A nanobody against a DUF86 domain-containing protein

A tryptophan, the only aromatic residue of its site, sits among glutamates and aspartates on a largely helical surface of a DUF86 domain-containing protein. That protein is the target here, and the binder is a nanobody.

Target sequence: MAQLSAYSEDLYELVAALDDRGVLRSGEREAWEEGIDDADEISELRTTEEALHKAMLNREGVTEVVSKHTAERTQAFV

Starting nanobody: QVQLVESGGGLVQAGGSLRLSCAASGSTSRIILMGWYRQAPGKQRELVAAIFSGGSIIYADSVKGRFTLSRDNAKNTVYLQMNSLKPEDTAVYYCNVLQGRDYWGQGTQVTVSS

This is the structural model for those sequences.
Amino acid sequence: MAQLSAYSEDLYELVAALDDRGVLRSGEREAWEEGIDDADEISELRTTEEALHKAMLNREGVTEVVSKHTAERTQAFV
Amino acid sequence: QVQLVESGGGLVQAGGSLRLSCAASGSTSRIILMGWYRQAPGKQRELVAAIFSGGSIIYADSVKGRFTLSRDNAKNTVYLQMNSLKPEDTAVYYCNVLQGRDYWGQGTQVTVSS
Repeated sequence: MAQLSAYSEDLYELVAALDDRGVLRSGEREAWEEGIDDADEISELRTTEEALHKAMLNREGVTEVVSKHTAERTQAFV
Repeated sequence: QVQLVESGGGLVQAGGSLRLSCAASGSTSRIILMGWYRQAPGKQRELVAAIFSGGSIIYADSVKGRFTLSRDNAKNTVYLQMNSLKPEDTAVYYCNVLQGRDYWGQGTQVTVSS
């Protein structure tokens, strides 16, 4: 199994958690999912994740979601 | 390899407008995302606006309604129309292309005086 699939699923879960918490604006979930779907390499997913974090900077609720997600999913990449 | 050519920065009075452009050339297949980041002195680089391959566009909250990103698909070029500029928009603006890895422009200074 490639690390790409596991990382892709992890990013999908992060985007879903942000959406569920109300952090995302209308249409943003679909945009980020499009970016995740288009990624063919780990480096593309990492830069997509970086872009996501920078786009969410200072939005209410983002720190809580990101902190929880990071703690729960750190092992997914082993 | 991808080469990025940025233009359009400069000095402008508060309330004014600027239009940035960024053209990508070279091996430009499979561009996932094109857009703009900015970095003010002593702050982290932040995403300003980006357009995904399918046409979806995202904006930072601080610029939404004032900045408009557009793309010319035939030229692999994005434009950032910046209206109602504020002193807090002062930063170096970087074009960014995500394609296998990050590609970055050299940066263009935007300075908004009060």

All structures, and all verdicts on whether binding rises, falls or holds steady, come from computation rather than measurement. Residues are numbered sequentially along each chain, with no antibody scheme. Every swap is in the nanobody, and each mutant is built from and compared with the baseline, the best design so far.

1. The Ile32Trp, Gly100Phe mutant is expected to be a weaker binder. In the baseline, Ile32 of CDR1 rests against target Asp38, Ala39 and Glu44, while the backbone of Gly100 in CDR3 hydrogen-bonds to target Ser43 and Glu44. The mutant cannot be placed reliably on the target. Two large rings may crowd this patch, but their effects cannot be separated.

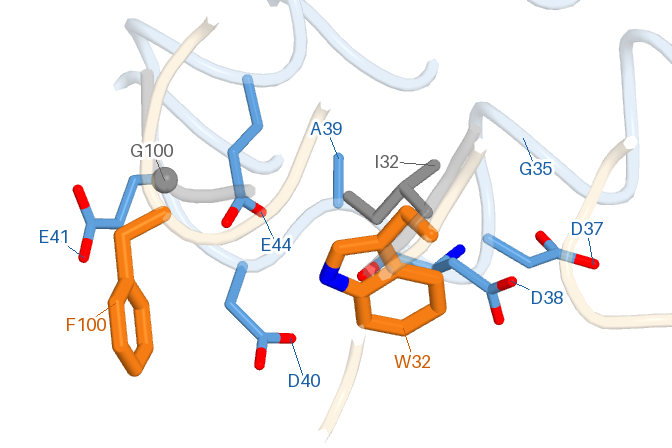
Ile32Trp and Gly100Phe, overlaid on the baseline pose near target Asp38, Ala39 and Glu44, with old side chains gray, new ones orange and target residues blue. In every panel, a dashed line is a polar contact in that particular model; the text follows the consensus of the predictions, so the two can differ.

2. Arg30Ser with Ile32Trp is disfavored by the calculation. The baseline's Arg30, in CDR1, lies against target Asp40 and forms a salt bridge with it, which a short, neutral serine cannot do. The mutant's binding geometry is uncertain, and the lost charge, the bulky tryptophan or both could be responsible.

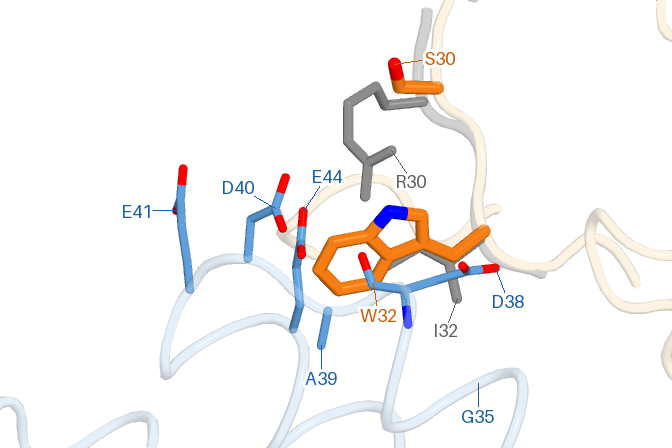
Arg30Ser and Ile32Trp, overlaid on the baseline pose near target Asp38, Asp40 and Glu44.

3. Asp102Asn is predicted to be strongly deleterious. Asp102 of CDR3 touches target Thr47 and sits close to the like charge of target Glu50, so a neutral amide might be expected to relieve repulsion. Yet no dependable complex emerges, a result the baseline contacts do not explain.

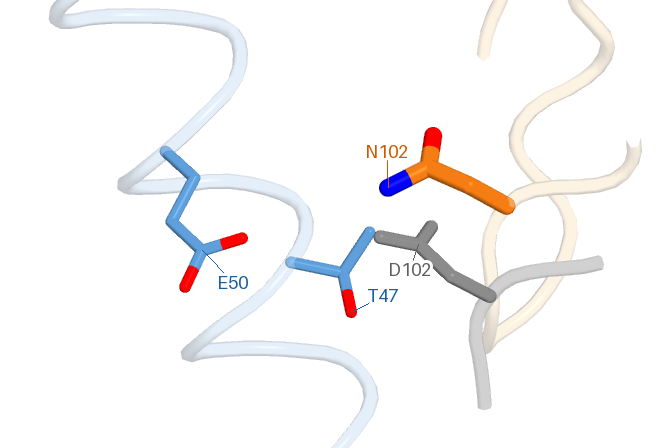
Asp102Asn beside target Thr47 and Glu50.

4. Together, Ile32Ser and Arg101Gln are expected to reduce affinity, and the mutant's position on the target is unresolved. Serine offers less nonpolar surface than isoleucine to target Asp38, Ala39 and Glu44. Arg101 in CDR3 has no persistent partner, although its charge may complement this acidic target from a distance. Either loss could matter.

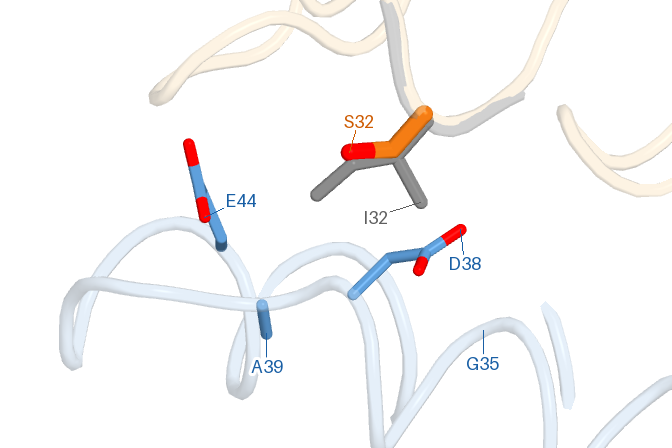
Ile32Ser, overlaid on the baseline pose near target Asp38, Ala39 and Glu44.

5. Gly54Asn is predicted to be very harmful. Gly54 of CDR2 hydrogen-bonds through its backbone to target Glu34, and the mutant finds no well-defined binding mode. Asparagine may disturb that bond while offering no positive charge to the surrounding carboxylates, though this is only an inference.

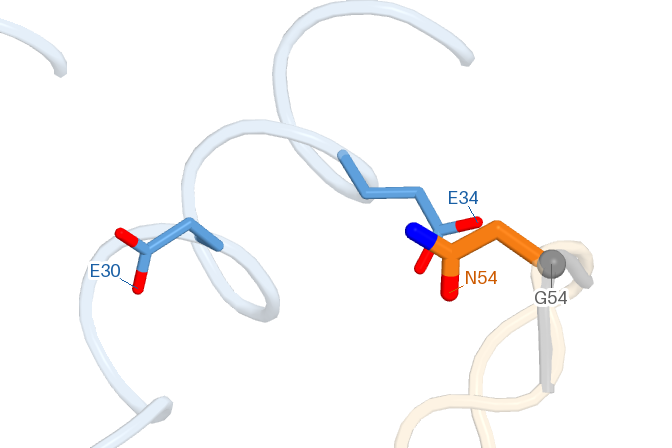
Gly54Asn, overlaid on the baseline pose near target Glu30 and Glu34.

6. The Leu98Val mutant is expected to be a much stronger binder. Leu98 in CDR3 meets target Thr47 and Thr48, whereas the shorter valine keeps only Thr47. Meanwhile, the nanobody's framework Leu47 gains contact with target Ala51 and a backbone-to-backbone hydrogen bond with target Lys54. Trimming the side chain plausibly lets the nanobody settle more comfortably against this helix. Val98 enters the baseline.

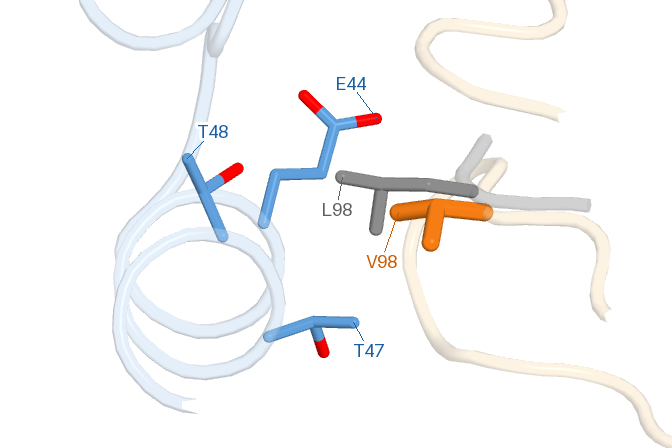
Leu98Val beside target Glu44, Thr47 and Thr48.

7. Ile32Arg is disfavored by the calculation. Where isoleucine simply leans on target Asp38 and Glu44, arginine forms salt bridges with both, touches target Ala39, and hydrogen-bonds to target Thr48 and the backbone of target Gly35. However, the nanobody's Leu47 loses its hold on target Ala51 and its hydrogen bond to target Lys54, and framework Gln44 parts from target Leu57. The long side chain seems to win local contacts at the expense of the overall fit.

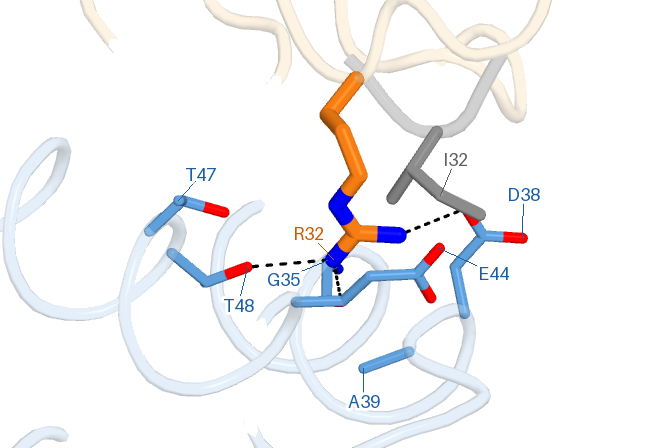
Ile32Arg among target Gly35, Asp38, Glu44 and Thr48.

8. Combining Phe52Trp with Asp102Gln is expected to reduce affinity sharply. The baseline's Phe52, in CDR2, lies across target Ala31, Trp32, Glu34 and Gly35, where a larger ring may not fit. The mutant has no trustworthy placement. Since neutralizing the nanobody's Asp102 was already costly in mutant 3, the tryptophan cannot be singled out.

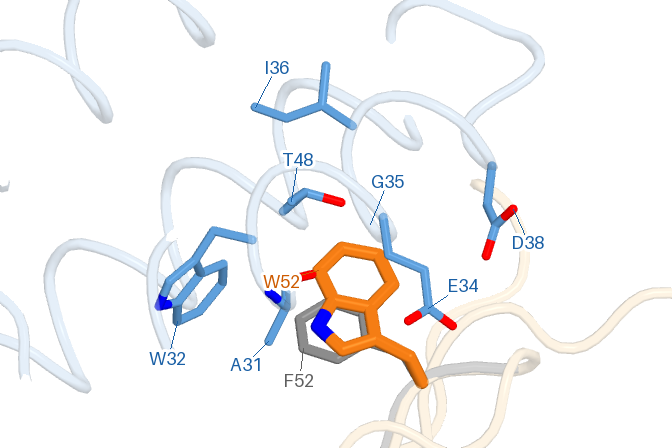
Phe52Trp, overlaid on the baseline pose near target Ala31, Trp32, Glu34 and Gly35.

9. Phe52Arg alone is predicted to be highly deleterious, and it leaves the complex poorly defined. Despite the glutamates nearby, the surface under the nanobody's Phe52 includes the methyl group of target Ala31, the ring of target Trp32 and the exposed backbone at target Gly35. A flexible, charged side chain probably covers it less well than a phenyl ring.

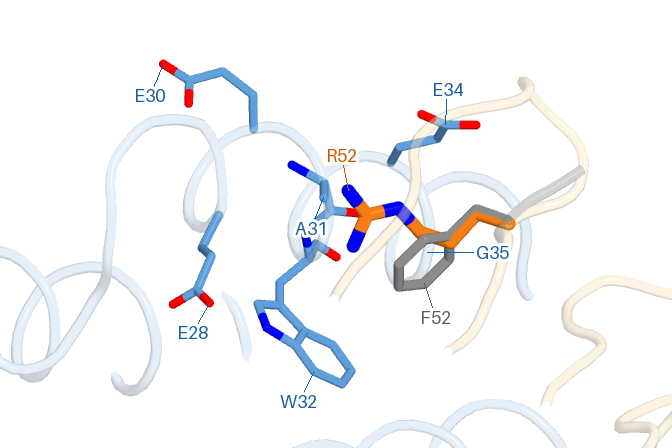
Phe52Arg, overlaid on the baseline pose near target Glu28, Ala31, Trp32 and Glu34.

10. The Ser53Gly, Gly54Asp mutant is expected to be a far weaker binder, with no settled orientation on the target. In CDR2, the first swap removes the hydroxyl that hydrogen-bonds to target Asp38. The second puts a negative charge on the residue whose backbone binds target Glu34. Repulsion is a plausible cause, but a more flexible loop could also contribute.

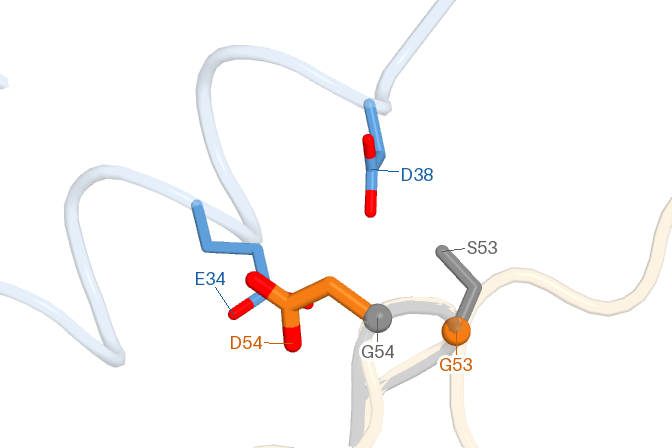
Ser53Gly and Gly54Asp, overlaid on the baseline pose near target Glu34 and Asp38.

11. Ile32Val paired with Ser56Asn is strongly disfavored by the calculation. Valine shortens the side chain that meets target Asp38 and Glu44. Asparagine enlarges Ser56 of CDR2, which touches target Ala31 and hydrogen-bonds to target Glu34. Both swaps are chemically modest, but the mutant cannot be positioned with confidence, and the share due to each is unknown.

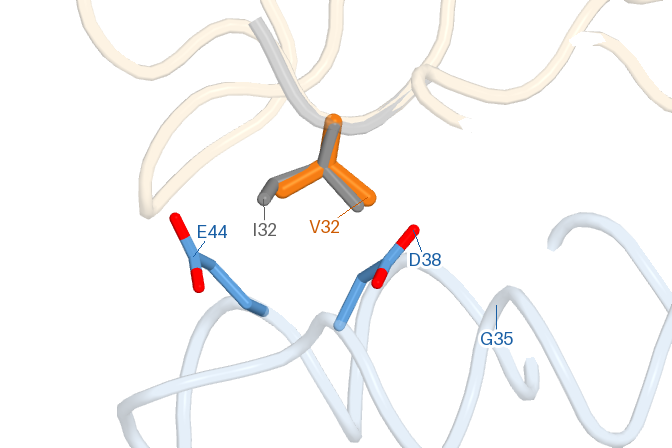
Ile32Val, overlaid on the baseline pose near target Gly35, Asp38 and Glu44.

12. Phe52Tyr is predicted to be severely harmful. It adds only a hydroxyl to the ring that covers target Ala31, Trp32, Glu34 and Gly35, yet no credible binding geometry remains. The likely reading is a snug, largely nonpolar seat with neither room nor a partner for a polar tip.

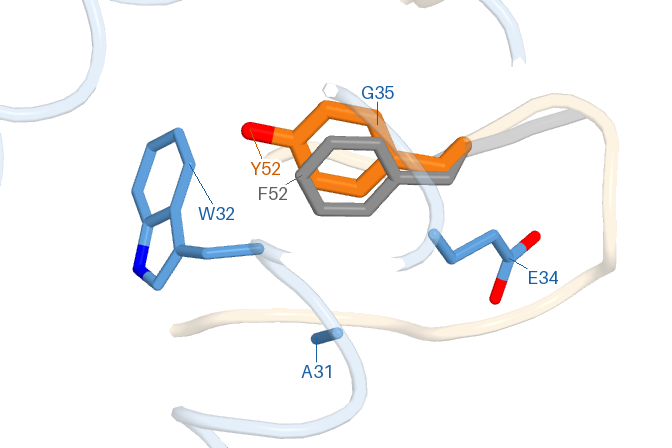
Phe52Tyr, overlaid on the baseline pose near target Ala31, Trp32, Glu34 and Gly35.

13. Leu33Ile and Gly54Arg are jointly expected to enhance affinity. In CDR1, Leu33 only grazes target Ala51, whereas Ile33 contacts target Trp32. Arg54 keeps the backbone hydrogen bond to target Glu34, lies along that residue, and adds salt bridges to target Asp37 and Asp38. Elsewhere, the nanobody's Ile32 reaches target Gly35, its Ile58 meets target Glu28, and its Asp102 pairs with target Lys54, although its Leu47 lets go of target Ala51 and Lys54. Better nonpolar and charge complementarity may both contribute, and both swaps join the baseline.

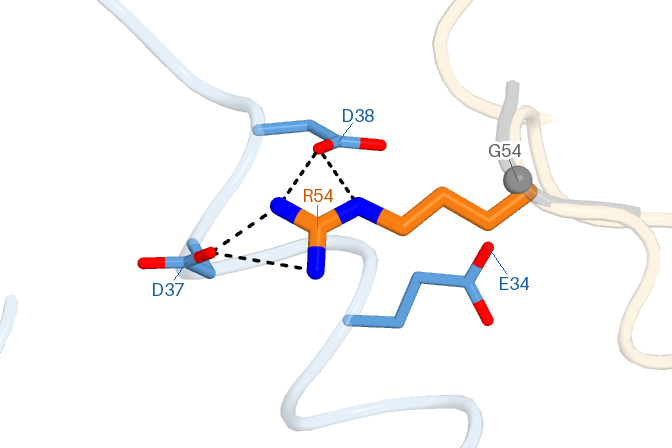
Gly54Arg beside target Glu34, Asp37 and Asp38.

14. Ser53Pro with Gly100Lys is predicted to be beneficial. Pro53 trades serine's hydrogen bond to target Asp38 for close contact with target Glu34, Gly35 and Asp38, and may stiffen CDR2. Lys100 lies against target Glu41, while the backbone hydrogen bond from Gly100 to target Thr47 passes to the nanobody's Gln99. The salt bridge to target Asp38 moves from the nanobody's Arg54 to its Arg30. Its Ser56 gains a backbone hydrogen bond to target Glu34, and its Phe52 loses target Gly35. The credit belongs to the pair, and both swaps are carried forward.

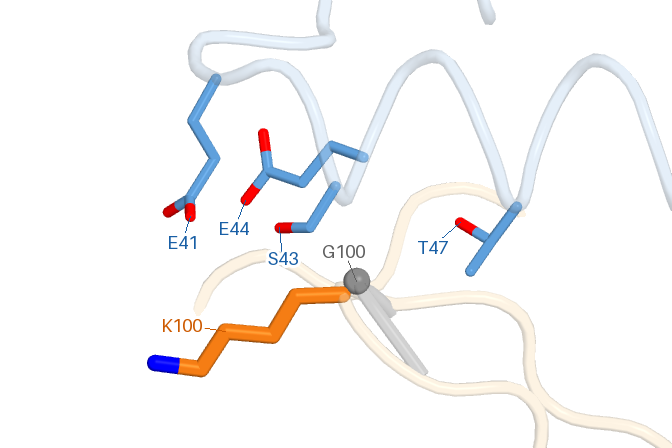
Gly100Lys beside target Glu41, Ser43, Glu44 and Thr47.

15. The Ile31Asn, Phe52Pro mutant is expected to be a much weaker binder and yields no reliable complex. Ile31 of CDR1 merely brushes target Asp38, while Phe52 covers target Ala31, Trp32 and Glu34. Proline cannot span that surface and would constrain the backbone beside the nanobody's Pro53. It is the likelier cause, though it is not tested alone.

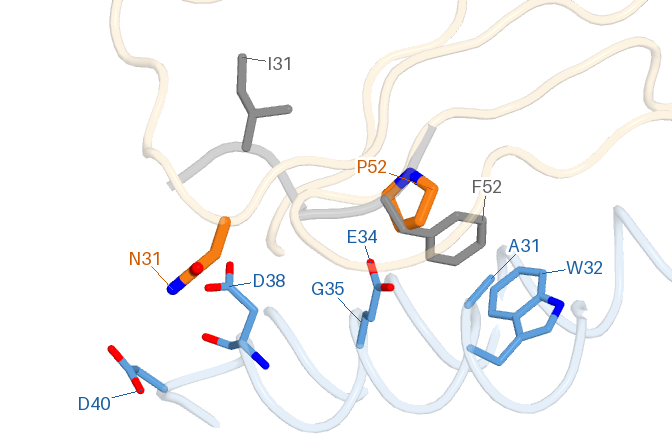
Ile31Asn and Phe52Pro, overlaid on the baseline pose near target Ala31, Trp32, Glu34 and Asp38.

16. Phe52Met together with Arg54Leu is heavily disfavored by the calculation. Methionine stays nonpolar but lacks the flat ring that meets target Trp32, and leucine cannot keep arginine's salt bridge to target Asp37. With the mutant's placement in doubt, the two losses cannot be weighed separately.

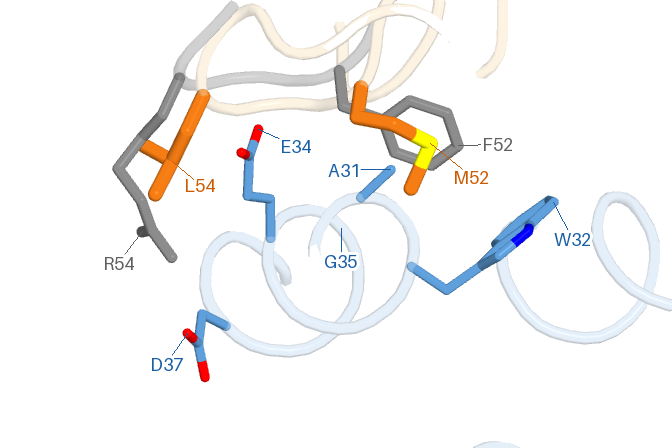
Phe52Met and Arg54Leu, overlaid on the baseline pose near target Trp32, Glu34 and Asp37.

17. Ser56Tyr is expected to reduce affinity. Serine touches target Ala31 and hydrogen-bonds to target Glu34 through both backbone and side chain. Tyrosine spreads over target Glu30, Ala31 and Glu34 but makes neither bond, and the nanobody's Arg30 loses its salt bridge to target Asp38. The broader contact apparently fails to repay the lost polar interactions.

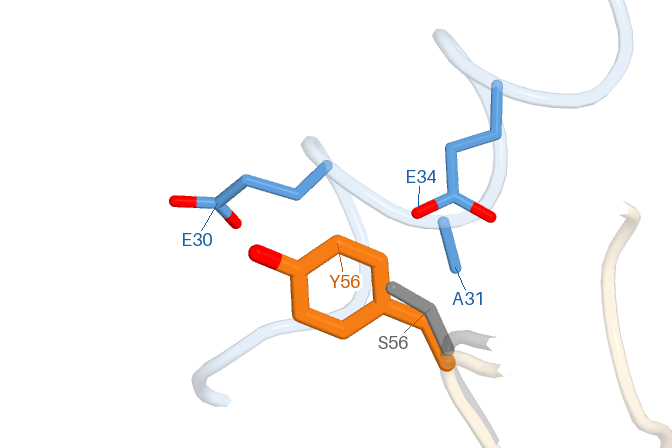
Ser56Tyr beside target Glu30, Ala31 and Glu34.

The best design overall is mutant 14, which carries Leu33Ile, Ser53Pro, Gly54Arg, Leu98Val and Gly100Lys. Its interface is modelled with confidence, and it is predicted to bind far more strongly than the starting nanobody.

Final nanobody: QVQLVESGGGLVQAGGSLRLSCAASGSTSRIIIMGWYRQAPGKQRELVAAIFPRGSIIYADSVKGRFTLSRDNAKNTVYLQMNSLKPEDTAVYYCNVVQKRDYWGQGTQVTVSS

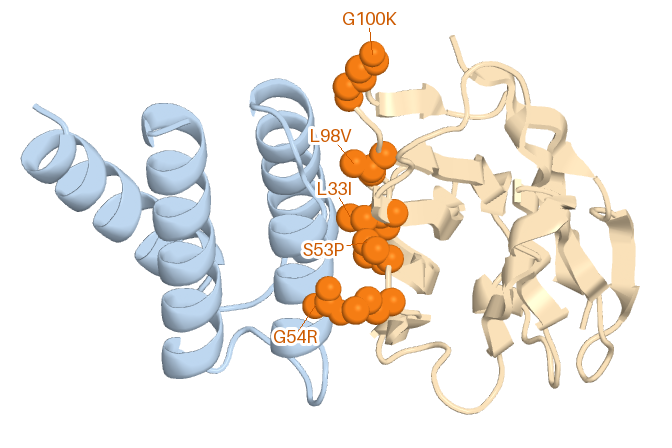
The whole final complex, with the target pale blue, the nanobody pale orange and the side chains that differ from the start as orange spheres.

For this target, the predictions favor a close nonpolar fit around its Ala31 and Trp32. The nanobody supplies this with Phe52, which no tested replacement matches, flanked by Ile33 and Ile58. Beside them, a compact Pro53 covers target Gly35, and a small, polar Ser56 hydrogen-bonds to target Glu34. The nanobody's Ile32 is best left alone, and the short Val98 is preferred to leucine against target Thr47.

Around this core, the favored design meets acids with bases: its Arg30 pairs with target Asp38, Asp40 and Glu44, its Arg54 pairs with target Asp37, and its Lys100 touches target Glu41. Conversely, its Asp61 and Asp102 pair with target Arg25 and Lys54. Framework Tyr37, Gln44, Leu47 and Trp104 complete the interface along the target from Lys54 to Asn58.

The predictions argue against altering the nanobody's phenyl ring at 52, neutralizing its aspartate at 102, or placing asparagine at 54 or tyrosine at 56. They also discourage adding positive charge indiscriminately, since arginine is disfavored at nanobody positions 32 and 52 despite the acids nearby.